Side-chain swaps in a minibinder against a DUF6978 family protein

The target is a DUF6978 family protein from Sulfurimonadaceae, possibly a single domain of it. The site is a set of loops, with exposed nonpolar side chains next to a polar, positively charged stretch.

Target sequence: MALTNEQAKLLFGLEKETESRSYKLPNPNEILTISLSAKDERFKDELFSLDISRKSLSLKKKTFQKRAQENIVLRRLDFFGGHHNPALDHIPNNLESSIVELMKKYTDVRFSNQTHIHFYIDGYGEKWAFPISEFDFGQSDDILDQTKEFCLYCNVTVLPAFNMKDLLCMI

Starting binder, a helical design of 77 residues: NREEKIYKLKMKGLKNAYKELSQSKSPMDEDELENLYDDVVDVFKDLIKLANSEEARKEALKLFIEVMKEMAKKANQ

Backbone model:
Amino acid sequence: MALTNEQAKLLFGLEKETESRSYKLPNPNEILTISLSAKDERFKDELFSLDISRKSLSLKKKTFQKRAQENIVLRRLDFFGGHHNPALDHIPNNLESSIVELMKKYTDVRFSNQTHIHFYIDGYGEKWAFPISEFDFGQSDDILDQTKEFCLYCNVTVLPAFNMKDLLCMI
Amino acid sequence: NREEKIYKLKMKGLKNAYKELSQSKSPMDEDELENLYDDVVDVFKDLIKLANSEEARKEALKLFIEVMKEMAKKANQ
Repeated sequence: MALTNEQAKLLFGLEKETESRSYKLPNPNEILTISLSAKDERFKDELFSLDISRKSLSLKKKTFQKRAQENIVLRRLDFFGGHHNPALDHIPNNLESSIVELMKKYTDVRFSNQTHIHFYIDGYGEKWAFPISEFDFGQSDDILDQTKEFCLYCNVTVLPAFNMKDLLCMI
Repeated sequence: NREEKIYKLKMKGLKNAYKELSQSKSPMDEDELENLYDDVVDVFKDLIKLANSEEARKEALKLFIEVMKEMAKKANQ
């Protein structure tokens, strides 16, 4: 299924809450998936999730992603890693000018071992990514801080308790 | 100790990568191969730093070479 840019903006911007009040952060080689629901009653049946993946061979790499409707990735934050952006061959309808300017700046750019955020853009899926430096994220290497920041970025306004399973979590 | 635990974890990860590469029927696209290559190189560098013996370093090198061979096969598919 494809979303228009207006739909993607709406779904990403909805205030969301977590299904549970407590979660254990993933150790290396693990993934945690958090079910979310919209607080707005008009969207109570919308399916949202937030994934925290440490399935990468590289221990420093983590992937945080916000999904809608089970399989649509609205945002994906990749700590370190590579990606090659598409060439900008058209400007999508009803897309925020700030995102269009990022597309112009990073058209056909290749990232190598660099932290970046993928955006869902109609016509491109989540193929476009931009360096984390273009956004107001902290510089913490701590998975706890990174999780809290990504939750807030995704408008999860009441944070659950995030706990570590053991010392491996901090690797 | 902590460094030894990290070494074992990274070795296990590299062994799993070998199994998946050698057993996989699916081709890998260019971005997937590039990202895996970068990860394998980074993990190997870490394994050499973390190894507490010459045998550990030799084991890591041996596994690294085997993974690189399997990646080369995928790149030619």

Every structure and outcome here is predicted by computer, and none is measured.

At the start, the binder's first helix covers the nonpolar part of the site. Its Ile6 lies against target Ile171, Leu9 against Pro28 and Leu59, Lys10 against Leu59, and Leu14 against Leu57. On the second helix, Asp31 and Glu34 form salt bridges with target Arg110, and Asn35 hydrogen bonds to the backbone of target Gly82. Binder Asp39 pairs with target Lys61 and hydrogen bonds to Ser56, while binder Val40 and Val43 rest on target Leu57. Each trial alters the best binder so far, called the parent, and is compared with it.

1. Asp42 to Tyr, on the second helix, ranks lower than the parent. The aspartate only grazes target Lys60, and the variant cannot be placed reliably on the target, so its contacts offer no explanation. Losing a negative charge near a lysine may be the cost. The starting design remains the parent.

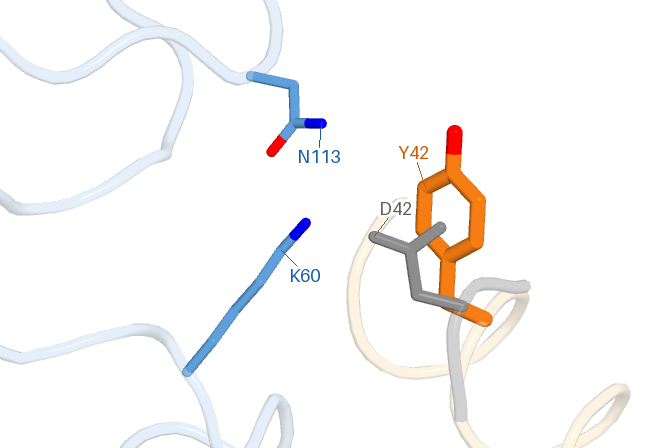
Asp42 to Tyr near target Lys60 and Asn113, with the old side chain in gray, the new one in orange and target residues in blue. These views use one predicted model apiece and draw its polar contacts as dashes; the text counts only contacts that most of the models share.

2. Arg2 to Leu and Gly13 to Asn, both on the first helix, together rank higher. Arg2 has no consistent partner, whereas Leu2 meets target Leu167. Gly13 hardly reaches target Leu57, but Asn13 lies against it and hydrogen bonds to both its backbone and target Asn29. Binder Ala17 also meets Leu57, as Leu14 and Val40 leave it, and Asp39 loses its bond to target Ser56. An amide that anchors separate loops is a plausible benefit, as is the new nonpolar contact, but neither swap is tested alone. Both are carried forward.

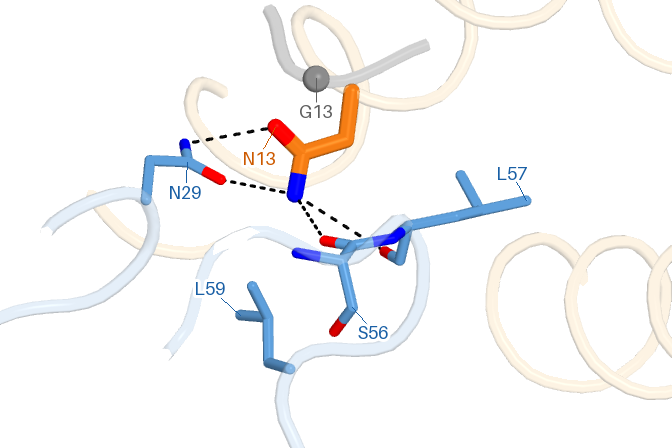
Gly13 to Asn, with target Asn29, Ser56, Leu57 and Leu59.

3. With Asp42 to Met, the design ranks far lower. Methionine exchanges the faint contact with target Lys60 for packing against Lys61. Elsewhere, binder Asp31 picks up target His84, and Asp39 comes off target Ser58. Both uncharged replacements at position 42 fare poorly, which suggests that an acid near these lysines is worth more than extra packing. The swap is dropped.

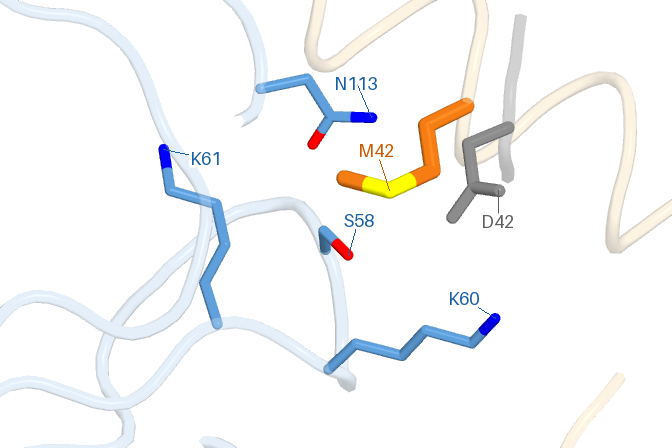
Asp42 to Met, with target Ser58, Lys60, Lys61 and Asn113.

4. Asp39 to Ser, in the middle of the second helix, ranks lower. The aspartate sits against target Leu57, Ser58 and Lys61 and forms a salt bridge with the lysine. The short, neutral serine keeps only Leu57. Lost charge and reach probably outweigh the contacts gained elsewhere, of binder Asp31 with target His84 and binder Asp42 with target Lys60. The parent stands.

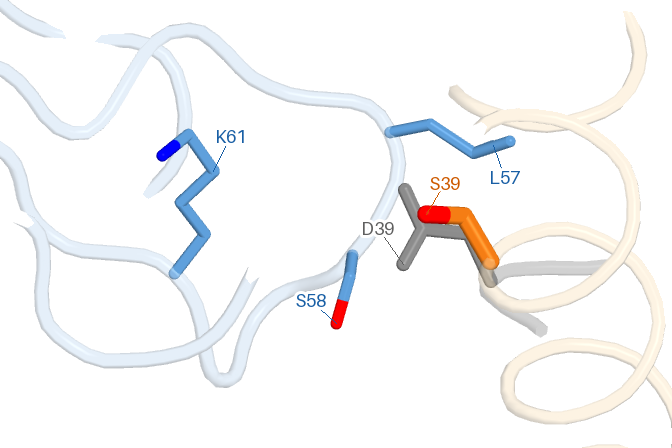
Asp39 to Ser, with target Leu57, Ser58 and Lys61.

5. The pair Ile6 to Ala and Leu14 to Lys, on the first helix, ranks far lower. In the parent, Ile6 rests on target Ile171 and Leu14 just brushes target Leu57. The prediction settles on no dependable arrangement for the variant. Shrinking one nonpolar side chain and putting a charge beside a target leucine could each do harm, and their effects cannot be separated. Neither is kept.

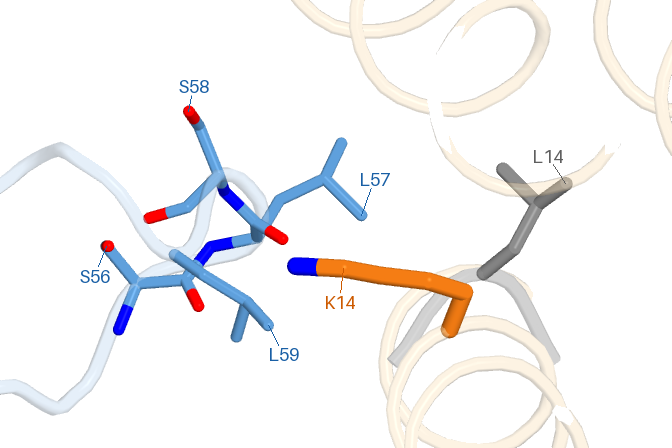
Leu14 to Lys, with the variant laid onto the parent's pose beside target Ser56, Leu57, Ser58 and Leu59.

6. Lys10 to Leu ranks higher. Both side chains lie against target Leu59 from the first helix, and the only contact change is that binder Asp39 leaves target Ser58. The contacts therefore do not explain the gain. Leucine may simply be the better neighbor for another leucine, offering a branched hydrocarbon surface with no charge to keep solvated. This design becomes the parent.

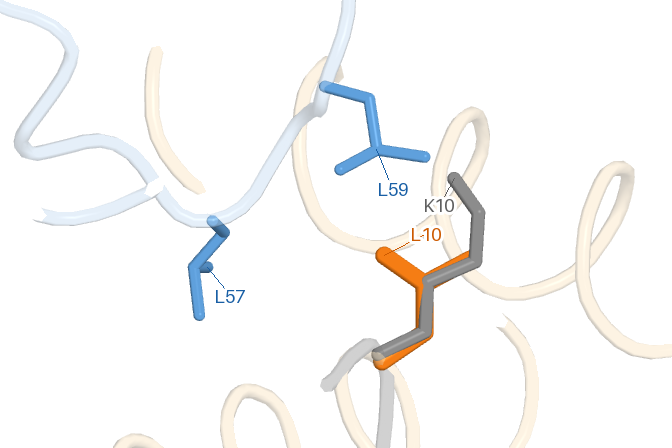
Lys10 to Leu, with target Leu57 and Leu59.

7. Lengthening Asp39 to Glu gives a design that ranks higher. The glutamate still touches target Leu57 and Lys61, but in place of the salt bridge it hydrogen bonds to the backbone of Leu57 and Ser58. Binder Asp38 now meets target Asn113, and Val43 meets target Ser58. The extra methylene seems to bring the carboxylate within reach of the loop's backbone amides, which are good partners for an acid. Glu39 is carried forward.

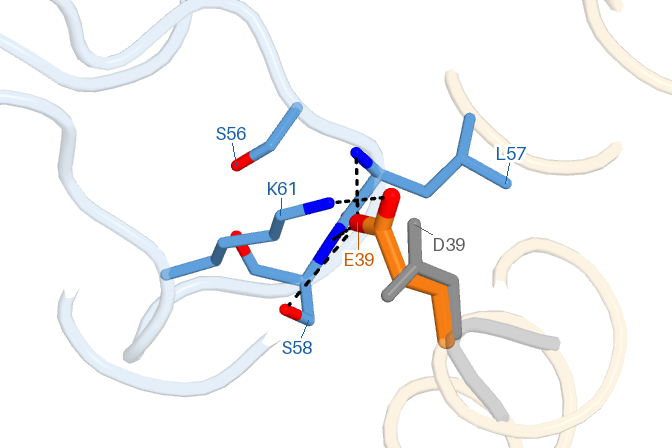
Asp39 to Glu, with target Ser56, Leu57, Ser58 and Lys61.

8. Glu39 to Phe ranks far lower. The ring spreads over target Leu57, Ser58, Lys61, Phe80 and Gly81, but cannot make the glutamate's hydrogen bonds. Binder Asp42 trades its bond to target Asn113 for one to Ser58 and contacts with Lys60 and Phe80. Binder Ala17 and Val43 lose target Leu57 and Ser58, respectively. Broader contact apparently cannot replace polar bonds to this loop, and the parent keeps its glutamate.

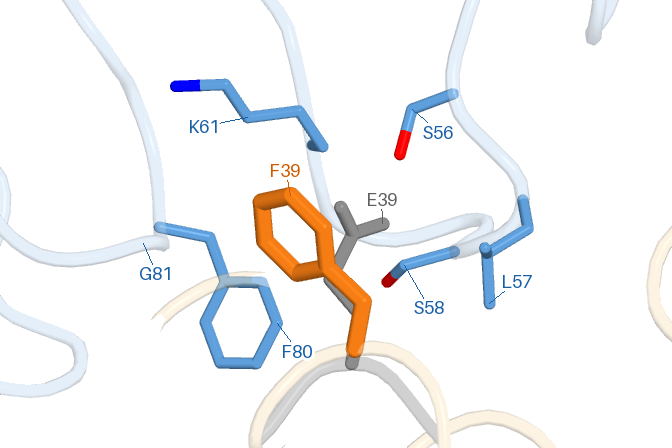
Glu39 to Phe, with target Ser56, Leu57, Ser58, Lys61, Phe80 and Gly81.

9. On the first helix, Leu9 to Phe ranks far lower. Leucine touches target Pro28, and phenylalanine adds Asn29 and Leu59. The second helix changes too: Glu39 loses its bond to the backbone of target Ser58, and Asp42 its bond to target Asn113. New polar links join binder Glu30, Asp38 and Glu39 to target Arg110, Asn113 and Ser56, respectively. The larger side chain may push the whole binder into a less favorable seat. Leu9 stays.

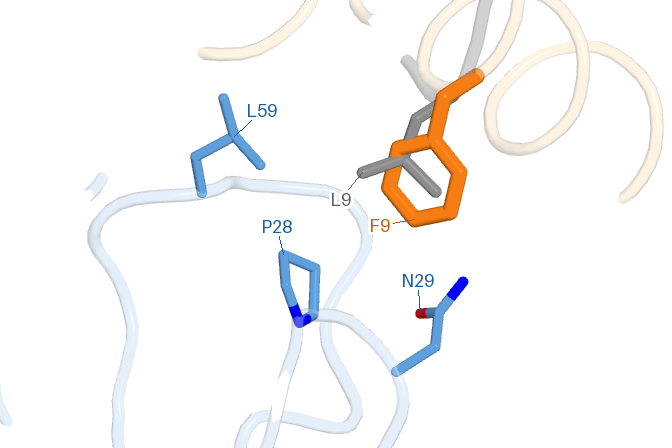
Leu9 to Phe, with target Pro28, Asn29 and Leu59.

10. A swap of Asp46 to Tyr, late in the second helix, ranks far lower. The aspartate makes only glancing contact with target Leu59, while the tyrosine leans on Lys60. Binder Glu39 loses touch with target Lys61, and Asp42 no longer bonds to target Asn113. As at position 42, removing an acid near the target's lysines is a likely cost. The parent is unchanged.

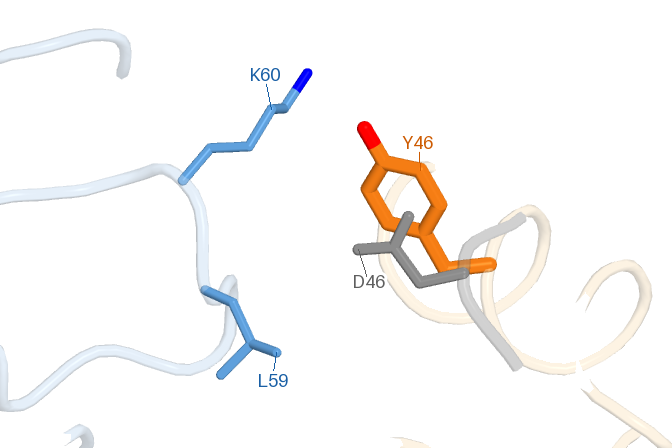
Asp46 to Tyr, with target Leu59 and Lys60.

11. Leu9 to Trp ranks far lower. The indole keeps target Pro28 and adds Leu59, but binder Asn13 loses its hydrogen bond to target Asn29, and Glu39 its bond to the Ser58 backbone. Binder Asn35 moves from target Gly82 to Lys61, while Glu30 and Asp38 gain the same links as in trial 9. The similar response to both rings suggests that bulk here disturbs bonds elsewhere in the interface. The swap is discarded.

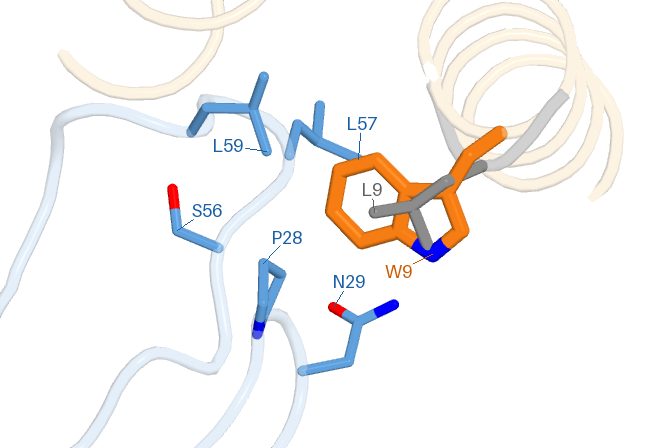
Leu9 to Trp, with target Pro28, Asn29, Ser56, Leu57 and Leu59.

12. Made together on the second helix, Glu34 to Asp and Glu39 to Ile rank lower. Glu34 has a salt bridge with target Arg110 and a hydrogen bond to Ser112, whereas the shorter Asp34 holds Arg110 through packing and a backbone hydrogen bond. Ile39 touches only target Leu57, without the glutamate's bonds to the loop. Binder Asp38 takes up polar links to target Arg110, Ser112 and Asn113, while Asp31 loses its salt bridge and Asp42 its bond to Asn113. The result fits the other losses of acid at position 39, though either swap could contribute. Both are dropped.

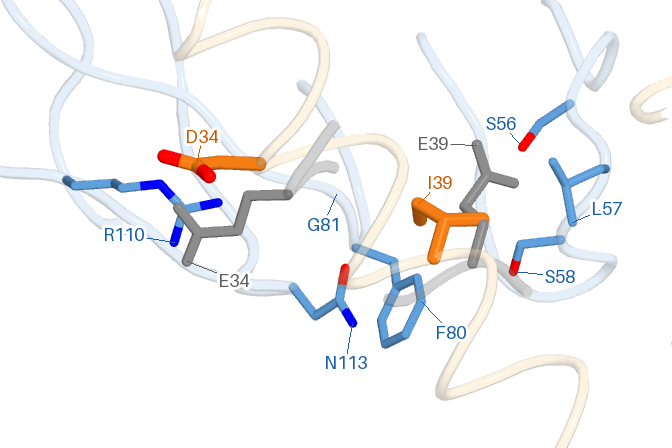
Glu39 to Ile and Glu34 to Asp, with target Ser56, Leu57, Ser58, Phe80, Gly81, Arg110 and Asn113.

13. The design with Ala17 to Gly in the first helix and Asp31 to Gly in the second ranks lower. Ala17 rests on target Leu57, and Asp31 lies against target His84 while pairing with Arg110. The glycines scarcely reach the target. Smaller shifts follow: binder Leu9 meets target Leu59, Glu39 settles against Ser58, and Asp38 exchanges packing on Asn113 for a bond to Ser112. Lost side-chain contacts and glycine's tendency to loosen helices could both matter, at either position. The parent stands.

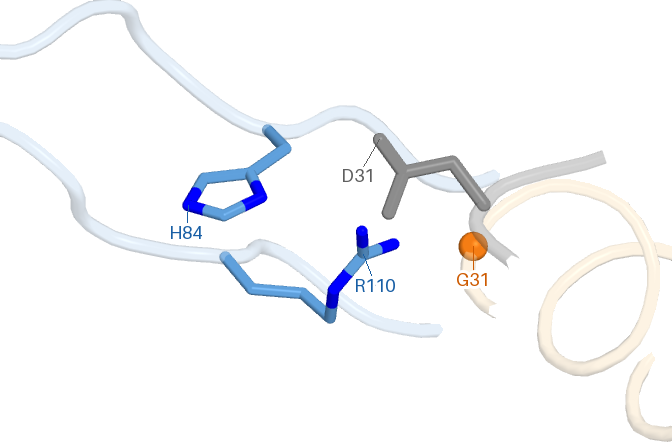
Asp31 to Gly, with target His84 and Arg110.

14. Ile6 to Lys, on the first helix, ranks higher. Isoleucine touches target Ile171, while lysine reaches both Ile171 and Leu59. Binder Leu2, Leu9 and Leu14 gain contacts with target Ile171, Leu59 and Leu57, respectively. In exchange, binder Ala17 leaves Leu57, Asp31 loses its salt bridge to Arg110, and Asp38 stops packing against Asn113. Lysine's long hydrocarbon stem probably spans the nonpolar patch while its charge stays in solvent. This design becomes the parent.

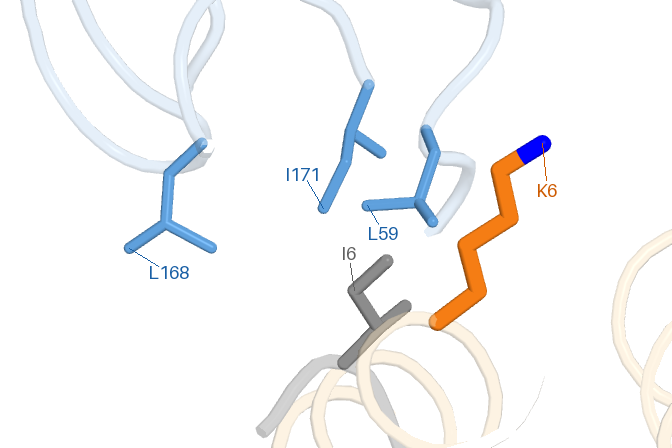
Ile6 to Lys, with target Leu59, Leu168 and Ile171.

15. Leu9 to Phe, now alongside Lys6, ranks lower. The ring adds target Asn29 and Ile171 to leucine's contacts with Pro28 and Leu59, but binder Leu14 comes away from target Leu57. The drop is smaller than in trial 9, yet an aromatic ring again seems to gain local contact at the expense of the fit elsewhere. Leucine is retained.

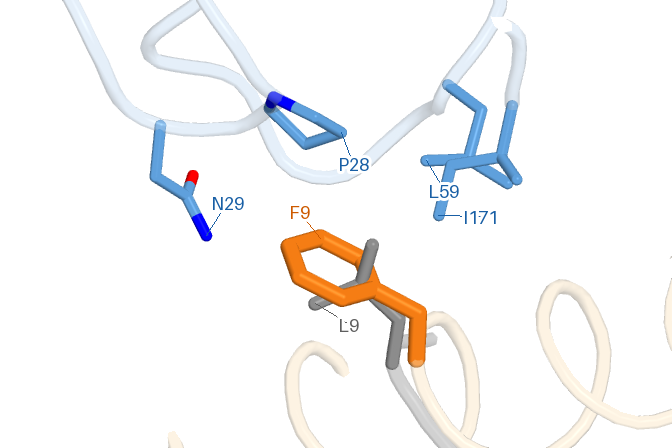
Leu9 to Phe, with target Pro28, Asn29, Leu59 and Ile171.

16. Glu34 to Leu ranks about level with the parent. Leucine keeps the packing and the backbone hydrogen bond with target Arg110 and loses only the salt bridge. That charge pair may contribute little, or nonpolar contact with the arginine's stem may make up for it. The parent keeps Glu34.

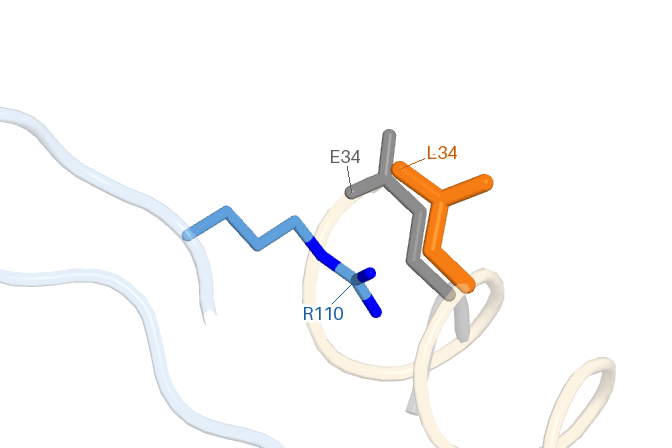
Glu34 to Leu, with target Arg110.

The best design is the one from trial 14, which ranks far higher than the start and has a confidently predicted interface. It carries Arg2 to Leu, Ile6 to Lys, Lys10 to Leu, Gly13 to Asn and Asp39 to Glu.

Final binder: NLEEKKYKLLMKNLKNAYKELSQSKSPMDEDELENLYDEVVDVFKDLIKLANSEEARKEALKLFIEVMKEMAKKANQ

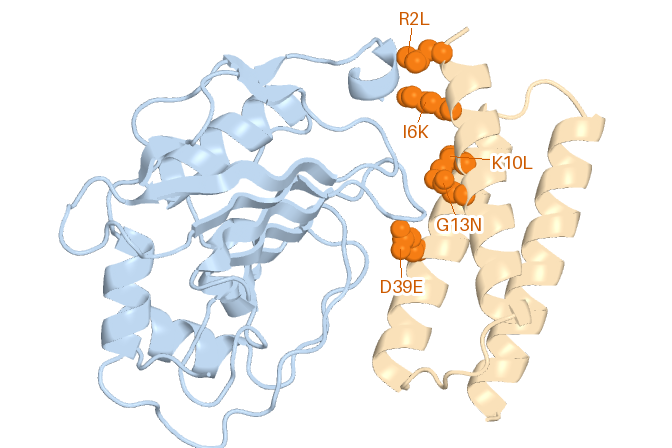
The whole final complex, with the target in pale blue, the binder in pale orange and the side chains that differ from the start as orange spheres.

On the binder's first helix, the predictions favor aliphatic surfaces against target Pro28, Leu57, Leu59 and Ile171: leucines at positions 2, 9, 10 and 14, and the long stem of lysine at 6. Asn13 adds hydrogen bonds to target Asn29 and the Leu57 backbone, although its benefit is seen only together with Leu2.

On the second helix, they favor acids facing the target's polar loops. Glutamate is the best residue tried at position 39, where in the final model it bonds to the backbone of target Leu57 and Ser58 and pairs with Lys61. Binder Asp42 and Asp46 look marginal early on, but both end up in salt bridges with target Lys60, and every replacement tried ranks lower. Binder Asp31, Glu34, Asn35 and Asp38 cover the region around target His84 and Arg110, where position 34 accepts leucine about as well as glutamate.

The predictions argue against aromatic rings at position 9 and uncharged residues at 39, 42 or 46, even when these touch more of the target. With less certainty, because the swaps come in pairs, they also disfavor alanine at 6 with lysine at 14, and glycines at 17 and 31.